# A Nanobody Against a Streptomyces AMP-Binding Enzyme Domain

An aspartate sits near the end of the target's first helix, between an arginine and a loop containing proline. The target is an AMP-binding enzyme C-terminal domain-containing protein from an unclassified Streptomyces, and the binder is a nanobody of 121 residues.

Target: MDEVAAALRDLPGLKDIAVVSVPAPGAEGNRICAAYVPLPGSGPTPAQLRTALAAKLPQYMLPSQWRAYESLPLNANGKIDHLAVRQAFLNERIG

Starting binder: QVQLVESGGGLVQAGGSLRLSCAASGFIDSLGAMHWYRQAPGKEREWVAAISRSLGLTHYADSVKGRFTISRDNAKNTVYLQMNSLKPEDTAVYYCNVKAGIGYLDYEPYWGQGTQVTVSS

The two are predicted to dock like this:
Amino acid sequence: MDEVAAALRDLPGLKDIAVVSVPAPGAEGNRICAAYVPLPGSGPTPAQLRTALAAKLPQYMLPSQWRAYESLPLNANGKIDHLAVRQAFLNERIG
Amino acid sequence: QVQLVESGGGLVQAGGSLRLSCAASGFIDSLGAMHWYRQAPGKEREWVAAISRSLGLTHYADSVKGRFTISRDNAKNTVYLQMNSLKPEDTAVYYCNVKAGIGYLDYEPYWGQGTQVTVSS
């Protein structure tokens, strides 16, 4: 998780990121999901983000789902609310 | 724990060029992409450009695309902003910024002191 977040923070088109682990349907364990806030201008697509990360990370560390936000949810301390992000991926009707 | 020092600002006529530098020091092992922002008097801080520390990728705001070029020298832990075809609208204090920290839950923004760029008409 830390390696995935560090790699995402090195991508220049992103204002903010959050990386969460979500249970996979069935017996496959967890999936890595990434929420991000793109910067203005021509920002990277999820395909470009995966390609850039694949140069630095093994395939099992690459996020399998990506969600763009205008802003990430914050907790009471003003920090990114990773629990809310994780719950949003859990509530999504994909899988 | 991270210090950023900008330099290279100054007074220049419209159409001129300047090159800004941002030198990073301190605990630099966990740095993310390096960004330039600018803030004109009475305005909100505006993002300008960013460069990856390890991947060579760049990203630019539409207002500077084609005129500004961001680059890096990893041996010196320094990022540059080459500003060409300057306009009076580019007048601002320019700041460099990076986020750094250990783990995906623990990272903080770091800002330099800023360097003034003034473009006269």
């Amino acid at each position: 998780m830390d390696e995935v977040a560090a790699a995402l923070r090195d991508l220049p088109g992103l204002k903010d990121i959050a990386v969460v682990s979500v249970p996979a349907p069935g017996a496959e364990g967890n999936r890595i999901c990434a929420a991000y806030v793109p910067l203005p201008g021509s920002g990277p697509t999820p395909a470009q983000l995966r390609t850039a990360l694949a140069a630095k990370l093994p395939q099992y560390m690459l996020p399998s789902q990506w969600r763009a936000y205008e802003s990430l949810p914050l907790n009471a301390n003003g920090k990114i609310d990773h629990l809310a992000v994780r719950q949003a991926f859990l509530n999504e009707r994909i899988g | 724990q991270v210090q950023l020092v900008e330099s290279g600002g100054g007074l220049v006529q419209a159409g001129g060029s300047l090159r800004l530098s941002c030198a990073a020091s301190g605990f630099i092992d966990s740095l993310g992409a390096m960004h330039w922002y600018r803030q004109a008097p009475g305005k909100e801080r505006e993002w300008v450009a960013a460069i990856s520390r390890s991947l060579g990728l760049t990203h630019y705001a539409d207002s500077v695309k084609g005129r500004f070029t961001i680059s890096r020298d990893n041996a010196k832990n320094t990022v540059y902003l080459q500003m060409n075809s300057l306009k009076p609208e580019d007048t601002a204090v320019y700041y460099c910024n990076v986020k750094a920290g250990i783990g995906y839950l623990d990272y903080e923004p770091y800002w330099g002191q800023g360097t003034q760029v003034t473009v006269s008409s």

Every structure and binding outcome here is computed, and none is measured. Numbering runs sequentially along each chain and follows no antibody scheme.

That aspartate, target D10, initially meets binder A33 in CDR1 and residues 52 to 54 in CDR2, while CDR3 reaches target M1, D2, R9, K15, D16, K79 and H82. Each mutant carries swaps in the binder and is compared with the incumbent, the best design so far.

## 1. Y107→R

Against the incumbent, Y107→R is predicted to be roughly equivalent, and it is not kept. The CDR3 tyrosine packs against target R9, whereas arginine finds no lasting partner, perhaps through charge repulsion. Binder E108 also loses its salt bridge to target K79, at little apparent cost.

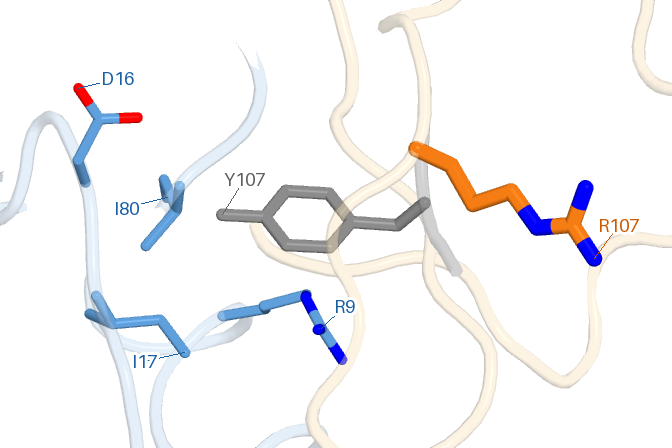
Y107→R near target R9, D16, I17 and I80, with the old side chain gray, the new one orange and target residues blue. Only one of the repeated predictions is pictured each time, with dashes for its possible hydrogen bonds; the text counts only contacts that most of the models share.

## 2. S52→N and S54→Y

For the S52→N, S54→Y mutant, predicted binding is far worse. Both CDR2 serines hydrogen-bond to target D10, and S54 also to target K56. The mutant has no reliably modelled placement, so crowding is only a guess, and neither swap can be singled out.

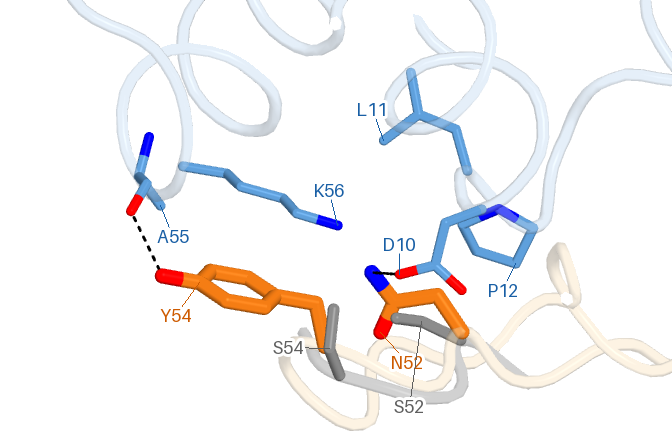
S52→N and S54→Y near target D10, P12 and K56.

## 3. S54→T

The S54→T mutant is predicted to bind about as tightly as the incumbent, which stays. Threonine retains a hydroxyl and the hydrogen bonds to target D10 and K56, so its extra methyl seems harmless.

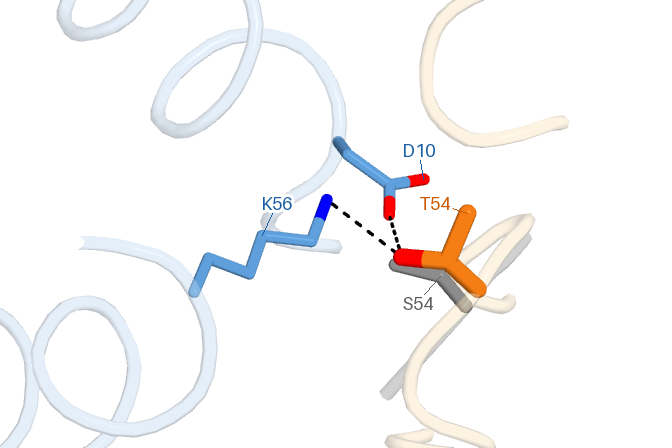
S54→T with target D10 and K56.

## 4. I51→W and H59→F

Together, I51→W and H59→F severely impair predicted binding. In CDR2, I51 only grazes target P12, while H59 lies against target P12, G13 and S42 and hydrogen-bonds to the S42 backbone. Phenylalanine cannot make that bond and tryptophan adds bulk, but without a dependable model the cause stays open.

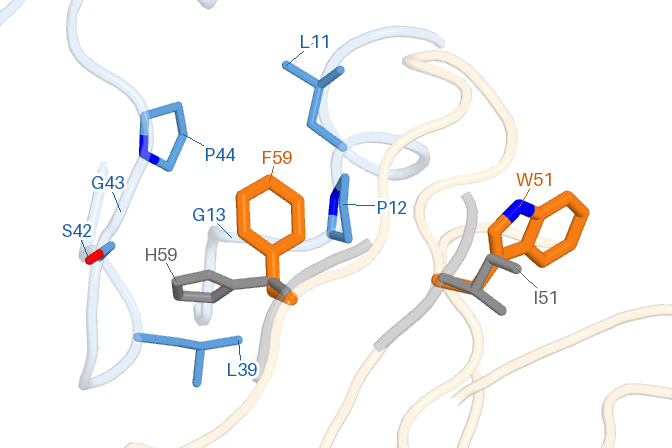
I51→W and H59→F, laid onto the incumbent's pose, near target P12, G13 and S42.

## 5. H35→R and L57→E

The computed outcome of H35→R with L57→E is essentially no change, and neither is kept. In CDR1, arginine hydrogen-bonds to the backbone of target L14, a residue histidine only brushes. In CDR2, glutamate preserves leucine's packing on target P12 and adds a salt bridge to target K56, but binder L55 loses its hold on that lysine.

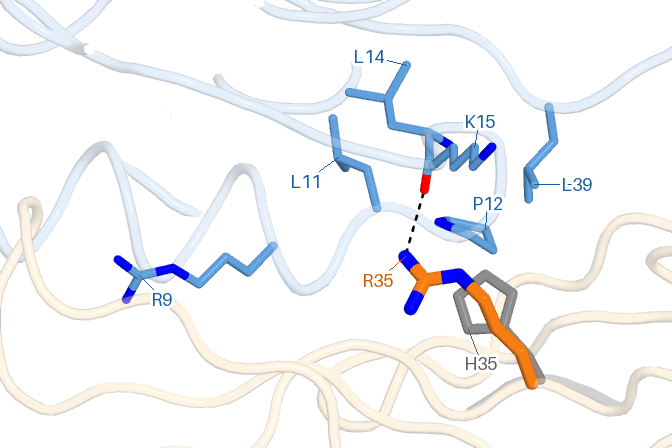
H35→R near target P12, L14 and L39.

## 6. I51→V

The I51→V mutant should bind much as the incumbent does, according to the model, and is set aside. Both side chains merely skim target P12, so the missing carbon probably matters little.

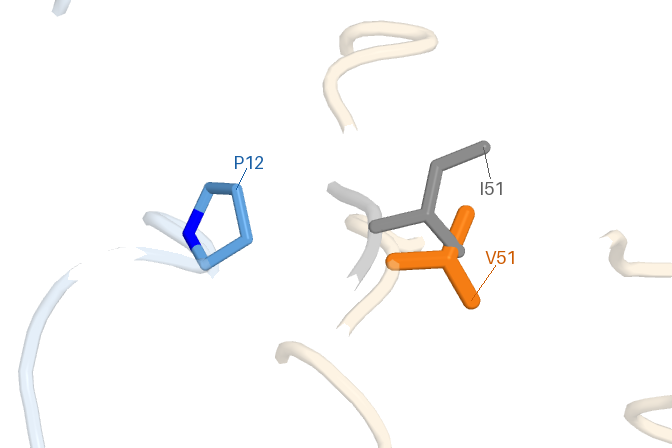
I51→V beside target P12.

## 7. K99→Y

K99→Y is predicted to be on a par with the incumbent, which stays. The CDR3 lysine forms a salt bridge with target D16 and a hydrogen bond to the target K15 backbone. Tyrosine trades these for packing on target R9, which may compensate.

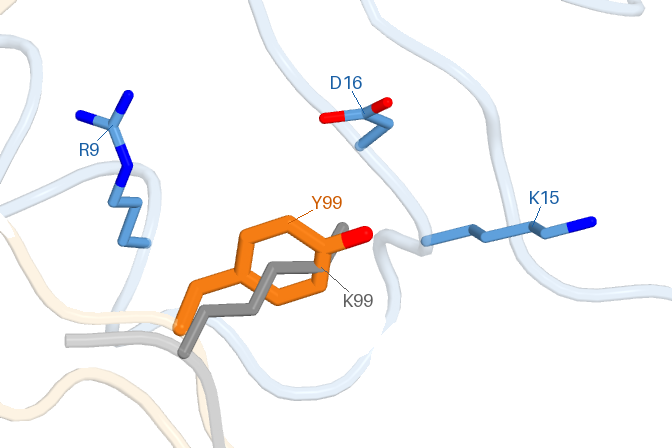
K99→Y near target R9, K15 and D16.

## 8. A33→T and L105→V

With A33→T and L105→V, the interface is predicted to be far weaker. A33 packs on target D10 and hydrogen-bonds, backbone to backbone, with target R9; L105 in CDR3 rests on target H82. Branched threonine may not fit so close an approach, but no trustworthy complex emerges and the swaps are not separated.

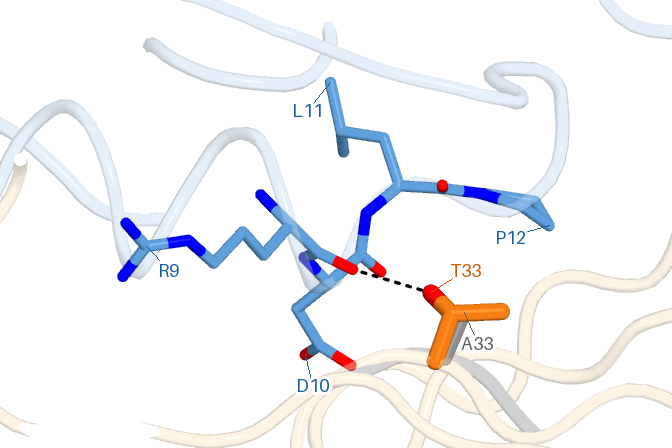
A33→T near target R9, D10 and P12.

## 9. G103→D and L105→I

The G103→D, L105→I mutant is predicted to bind more tightly and becomes the incumbent. These CDR3 positions keep their contacts: a backbone hydrogen bond to target R9 and packing on target H82, respectively. Nearby, binder D106 gains a salt bridge to target K79, and binder Y107 a hydrogen bond to the target I17 backbone. The loop may be better seated, though neither swap alone can take the credit.

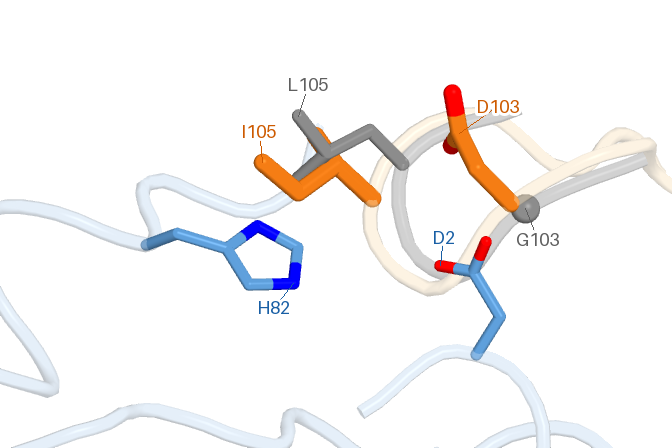
G103→D and L105→I with target D2 and H82.

## 10. Y104→G

Y104→G improves predicted binding and is carried forward. Tyrosine packs on target M1 and D2, with a backbone hydrogen bond to D2, while glycine scarcely reaches target D2 and R9. Binder D106 also loses its salt bridge. These losses do not explain the gain; glycine's flexibility may let CDR3 settle more comfortably.

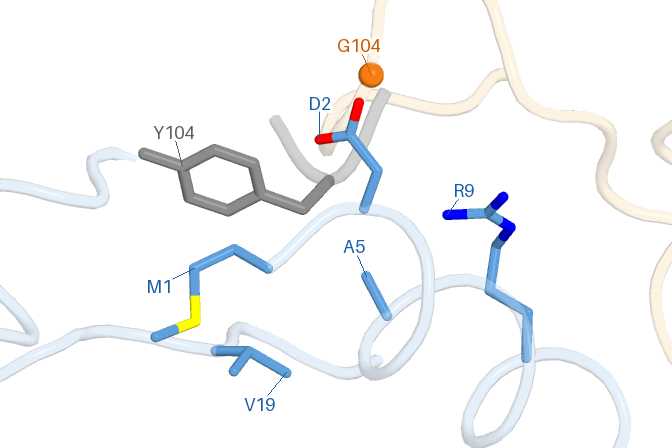
Y104→G near target M1, D2 and R9.

## 11. A33→R

The predicted outcome of A33→R is a large loss. Alanine lies against target D10, its backbone bonded to that of target R9, and arginine yields no credible complex. Although its charge complements D10, the long side chain probably lacks room.

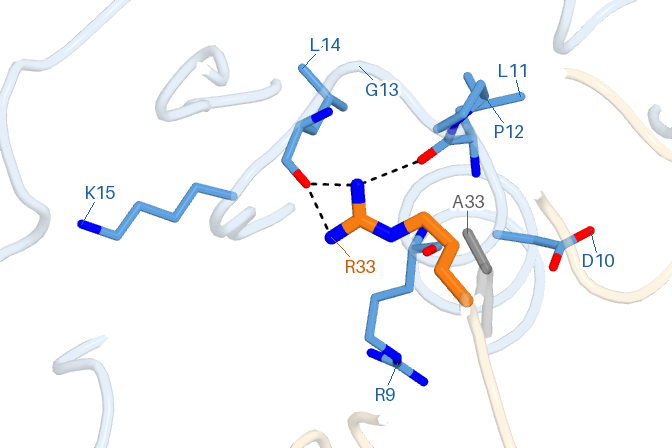
A33→R near target R9, D10 and P12.

## 12. S52→H

The S52→H mutant is expected to bind far less avidly than the incumbent. Serine packs on target D10 and hydrogen-bonds to both its side chain and backbone. With histidine the binder cannot be placed reliably, suggesting a snug site, consistent with the earlier mutant carrying asparagine here.

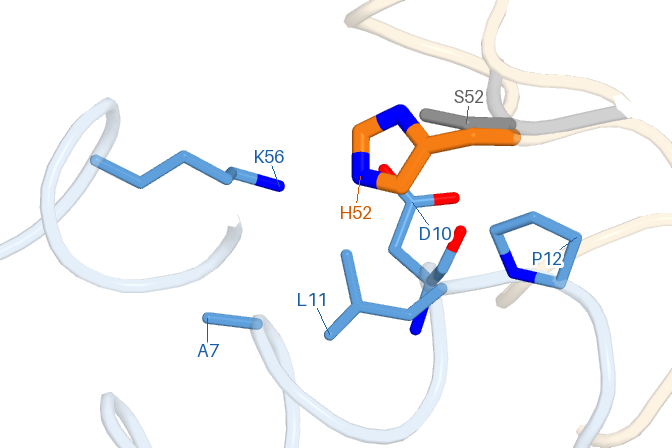
S52→H near target D10, P12 and K56.

## 13. T58→L and D106→T

Against the incumbent, T58→L with D106→T is computed to be far worse. Position 58 in CDR2 grazes target P12 either way, and position 106 in CDR3 gives up only faint contact with target R9 and H82. Such small changes do not account for the result.

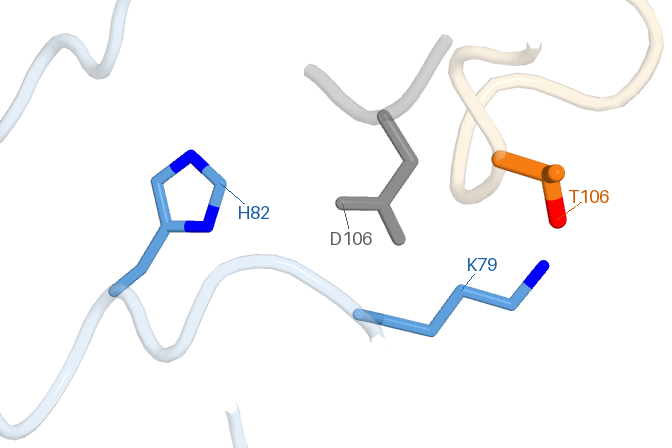
D106→T near target K79 and H82.

## 14. S54→K and P109→K

For the S54→K, P109→K mutant, predicted binding is better, and both swaps enter the incumbent. K54 loses serine's side-chain bonds to target D10 and K56, but keeps the backbone bond to D10 and packs against it. In CDR3, where proline has no stable contact, K109 hydrogen-bonds to the target K15 backbone and takes over the salt bridge to target D16 from binder K99. K99 now engages target R9 and the L14 backbone. Positive charge plausibly suits both aspartates, but neither swap is tested alone.

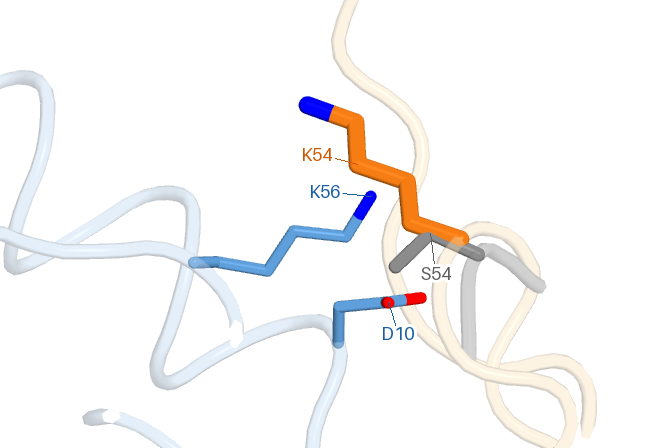
S54→K with target D10 and K56.

## 15. S52→D and Y107→I

The S52→D, Y107→I mutant is predicted to bind far less tightly. D52 gains a salt bridge to target K56 but replaces serine's hydrogen bonds with a like charge beside target D10. Y107 by now packs on target R9, I17 and I80 and hydrogen-bonds to D16 and the I17 backbone; isoleucine keeps only the R9 and I17 packing. Either swap could be costly.

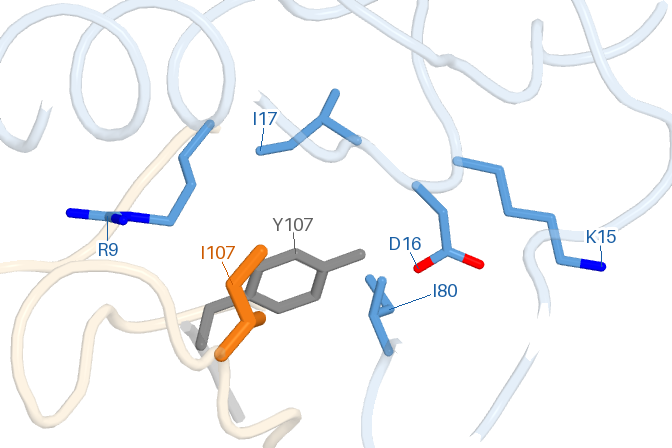
Y107→I near target R9, D16, I17 and I80.

## 16. A33→R and G101→P

A33→R with G101→P sharply weakens predicted binding. G101 in CDR3 only brushes target R9, while A33 holds target R9 and D10 closely. No dependable complex results, as with A33→R alone, so proline's own effect is unknown.

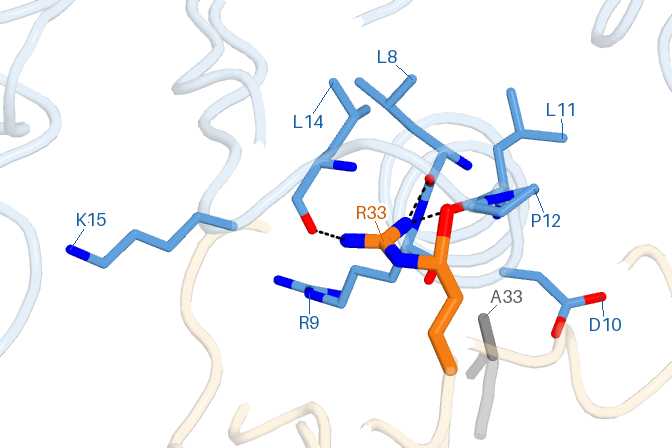
A33→R near target R9, D10 and L14.

## 17. G32→Y and I102→V

The computed outcome of G32→Y with I102→V is a loss. In CDR1, tyrosine packs on target A6 and R9, where glycine makes little contact; in CDR3, valine loses isoleucine's slight touch on target K79. Binder K99 regains target D16 but leaves R9 and L14, and binder I105 leaves target M1, so the new packing may come at CDR3's expense.

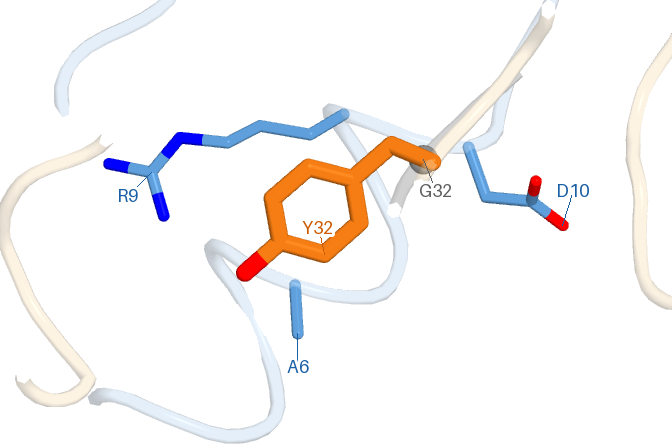
G32→Y near target A6, R9 and D10.

## 18. G104→H and Y107→M

The G104→H, Y107→M mutant is expected to bind far less avidly. Histidine adds packing on target M1 and hydrogen bonds to target D2 and H82. Methionine keeps contact with target R9 and I17 but, like isoleucine, lacks tyrosine's hydrogen bonds and packing on I80. That shared deficit is suggestive, although both mutants carry a second swap.

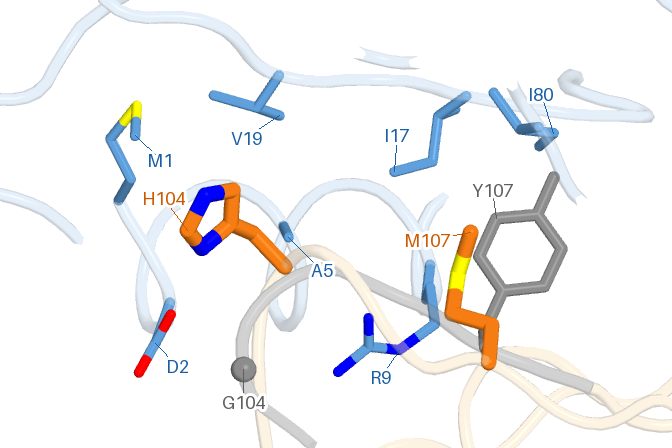
G104→H and Y107→M near target M1, D2, R9, I17 and I80.

## 19. G104→R and E108→K

G104→R with E108→K is predicted to match the incumbent, which stays. Arginine gains packing and a salt bridge with target D2, while the charge reversal at CDR3 position 108 removes the salt bridge to target K79. The effects may cancel.

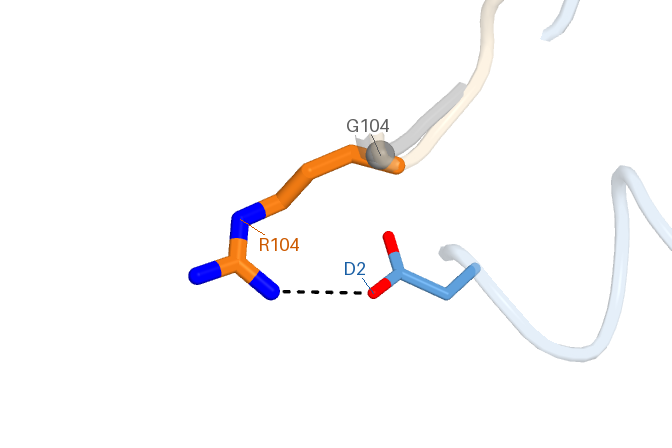
G104→R beside target D2.

## What this target wants

The best design is mutant 14, carrying S54→K, G103→D, Y104→G, L105→I and P109→K. It is predicted to bind far better than the start, with moderate confidence in its modelled interface.

Final binder: QVQLVESGGGLVQAGGSLRLSCAASGFIDSLGAMHWYRQAPGKEREWVAAISRKLGLTHYADSVKGRFTISRDNAKNTVYLQMNSLKPEDTAVYYCNVKAGIDGIDYEKYWGQGTQVTVSS

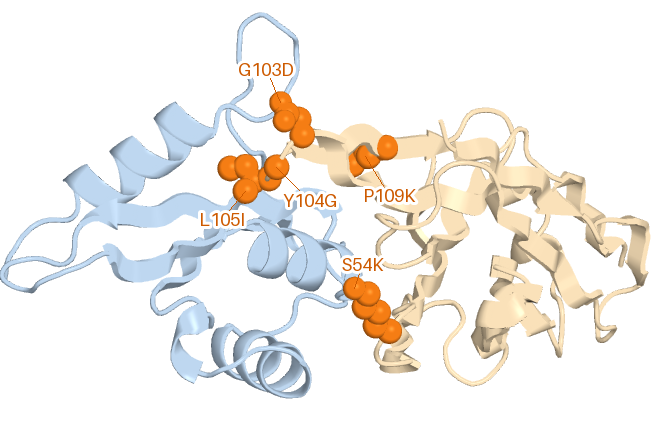
The final complex, with the target pale blue, the binder pale orange and side chains that differ from the start as orange spheres.

The predictions favor small residues against target R9 and D10: alanine at binder position 33 and serine at 52. Position 54 is more tolerant, accepting serine, threonine or lysine with its backbone bond to D10 intact. Binder A50, L57 and H59 cover target P12.

In CDR3, they favor glycine over tyrosine at 104. The best design also has aspartate at 103, isoleucine at 105 against target M1, A5 and H82, and lysine at 109 facing target D16, though each arrives in a paired swap. Once this loop is remodelled, tyrosine at 107 appears valuable for its ring and hydrogen bonding.

They disfavor bulk at 33 or 52 and, probably, negative charge beside target D10. Added contacts alone, even salt bridges, do not ensure better predicted binding.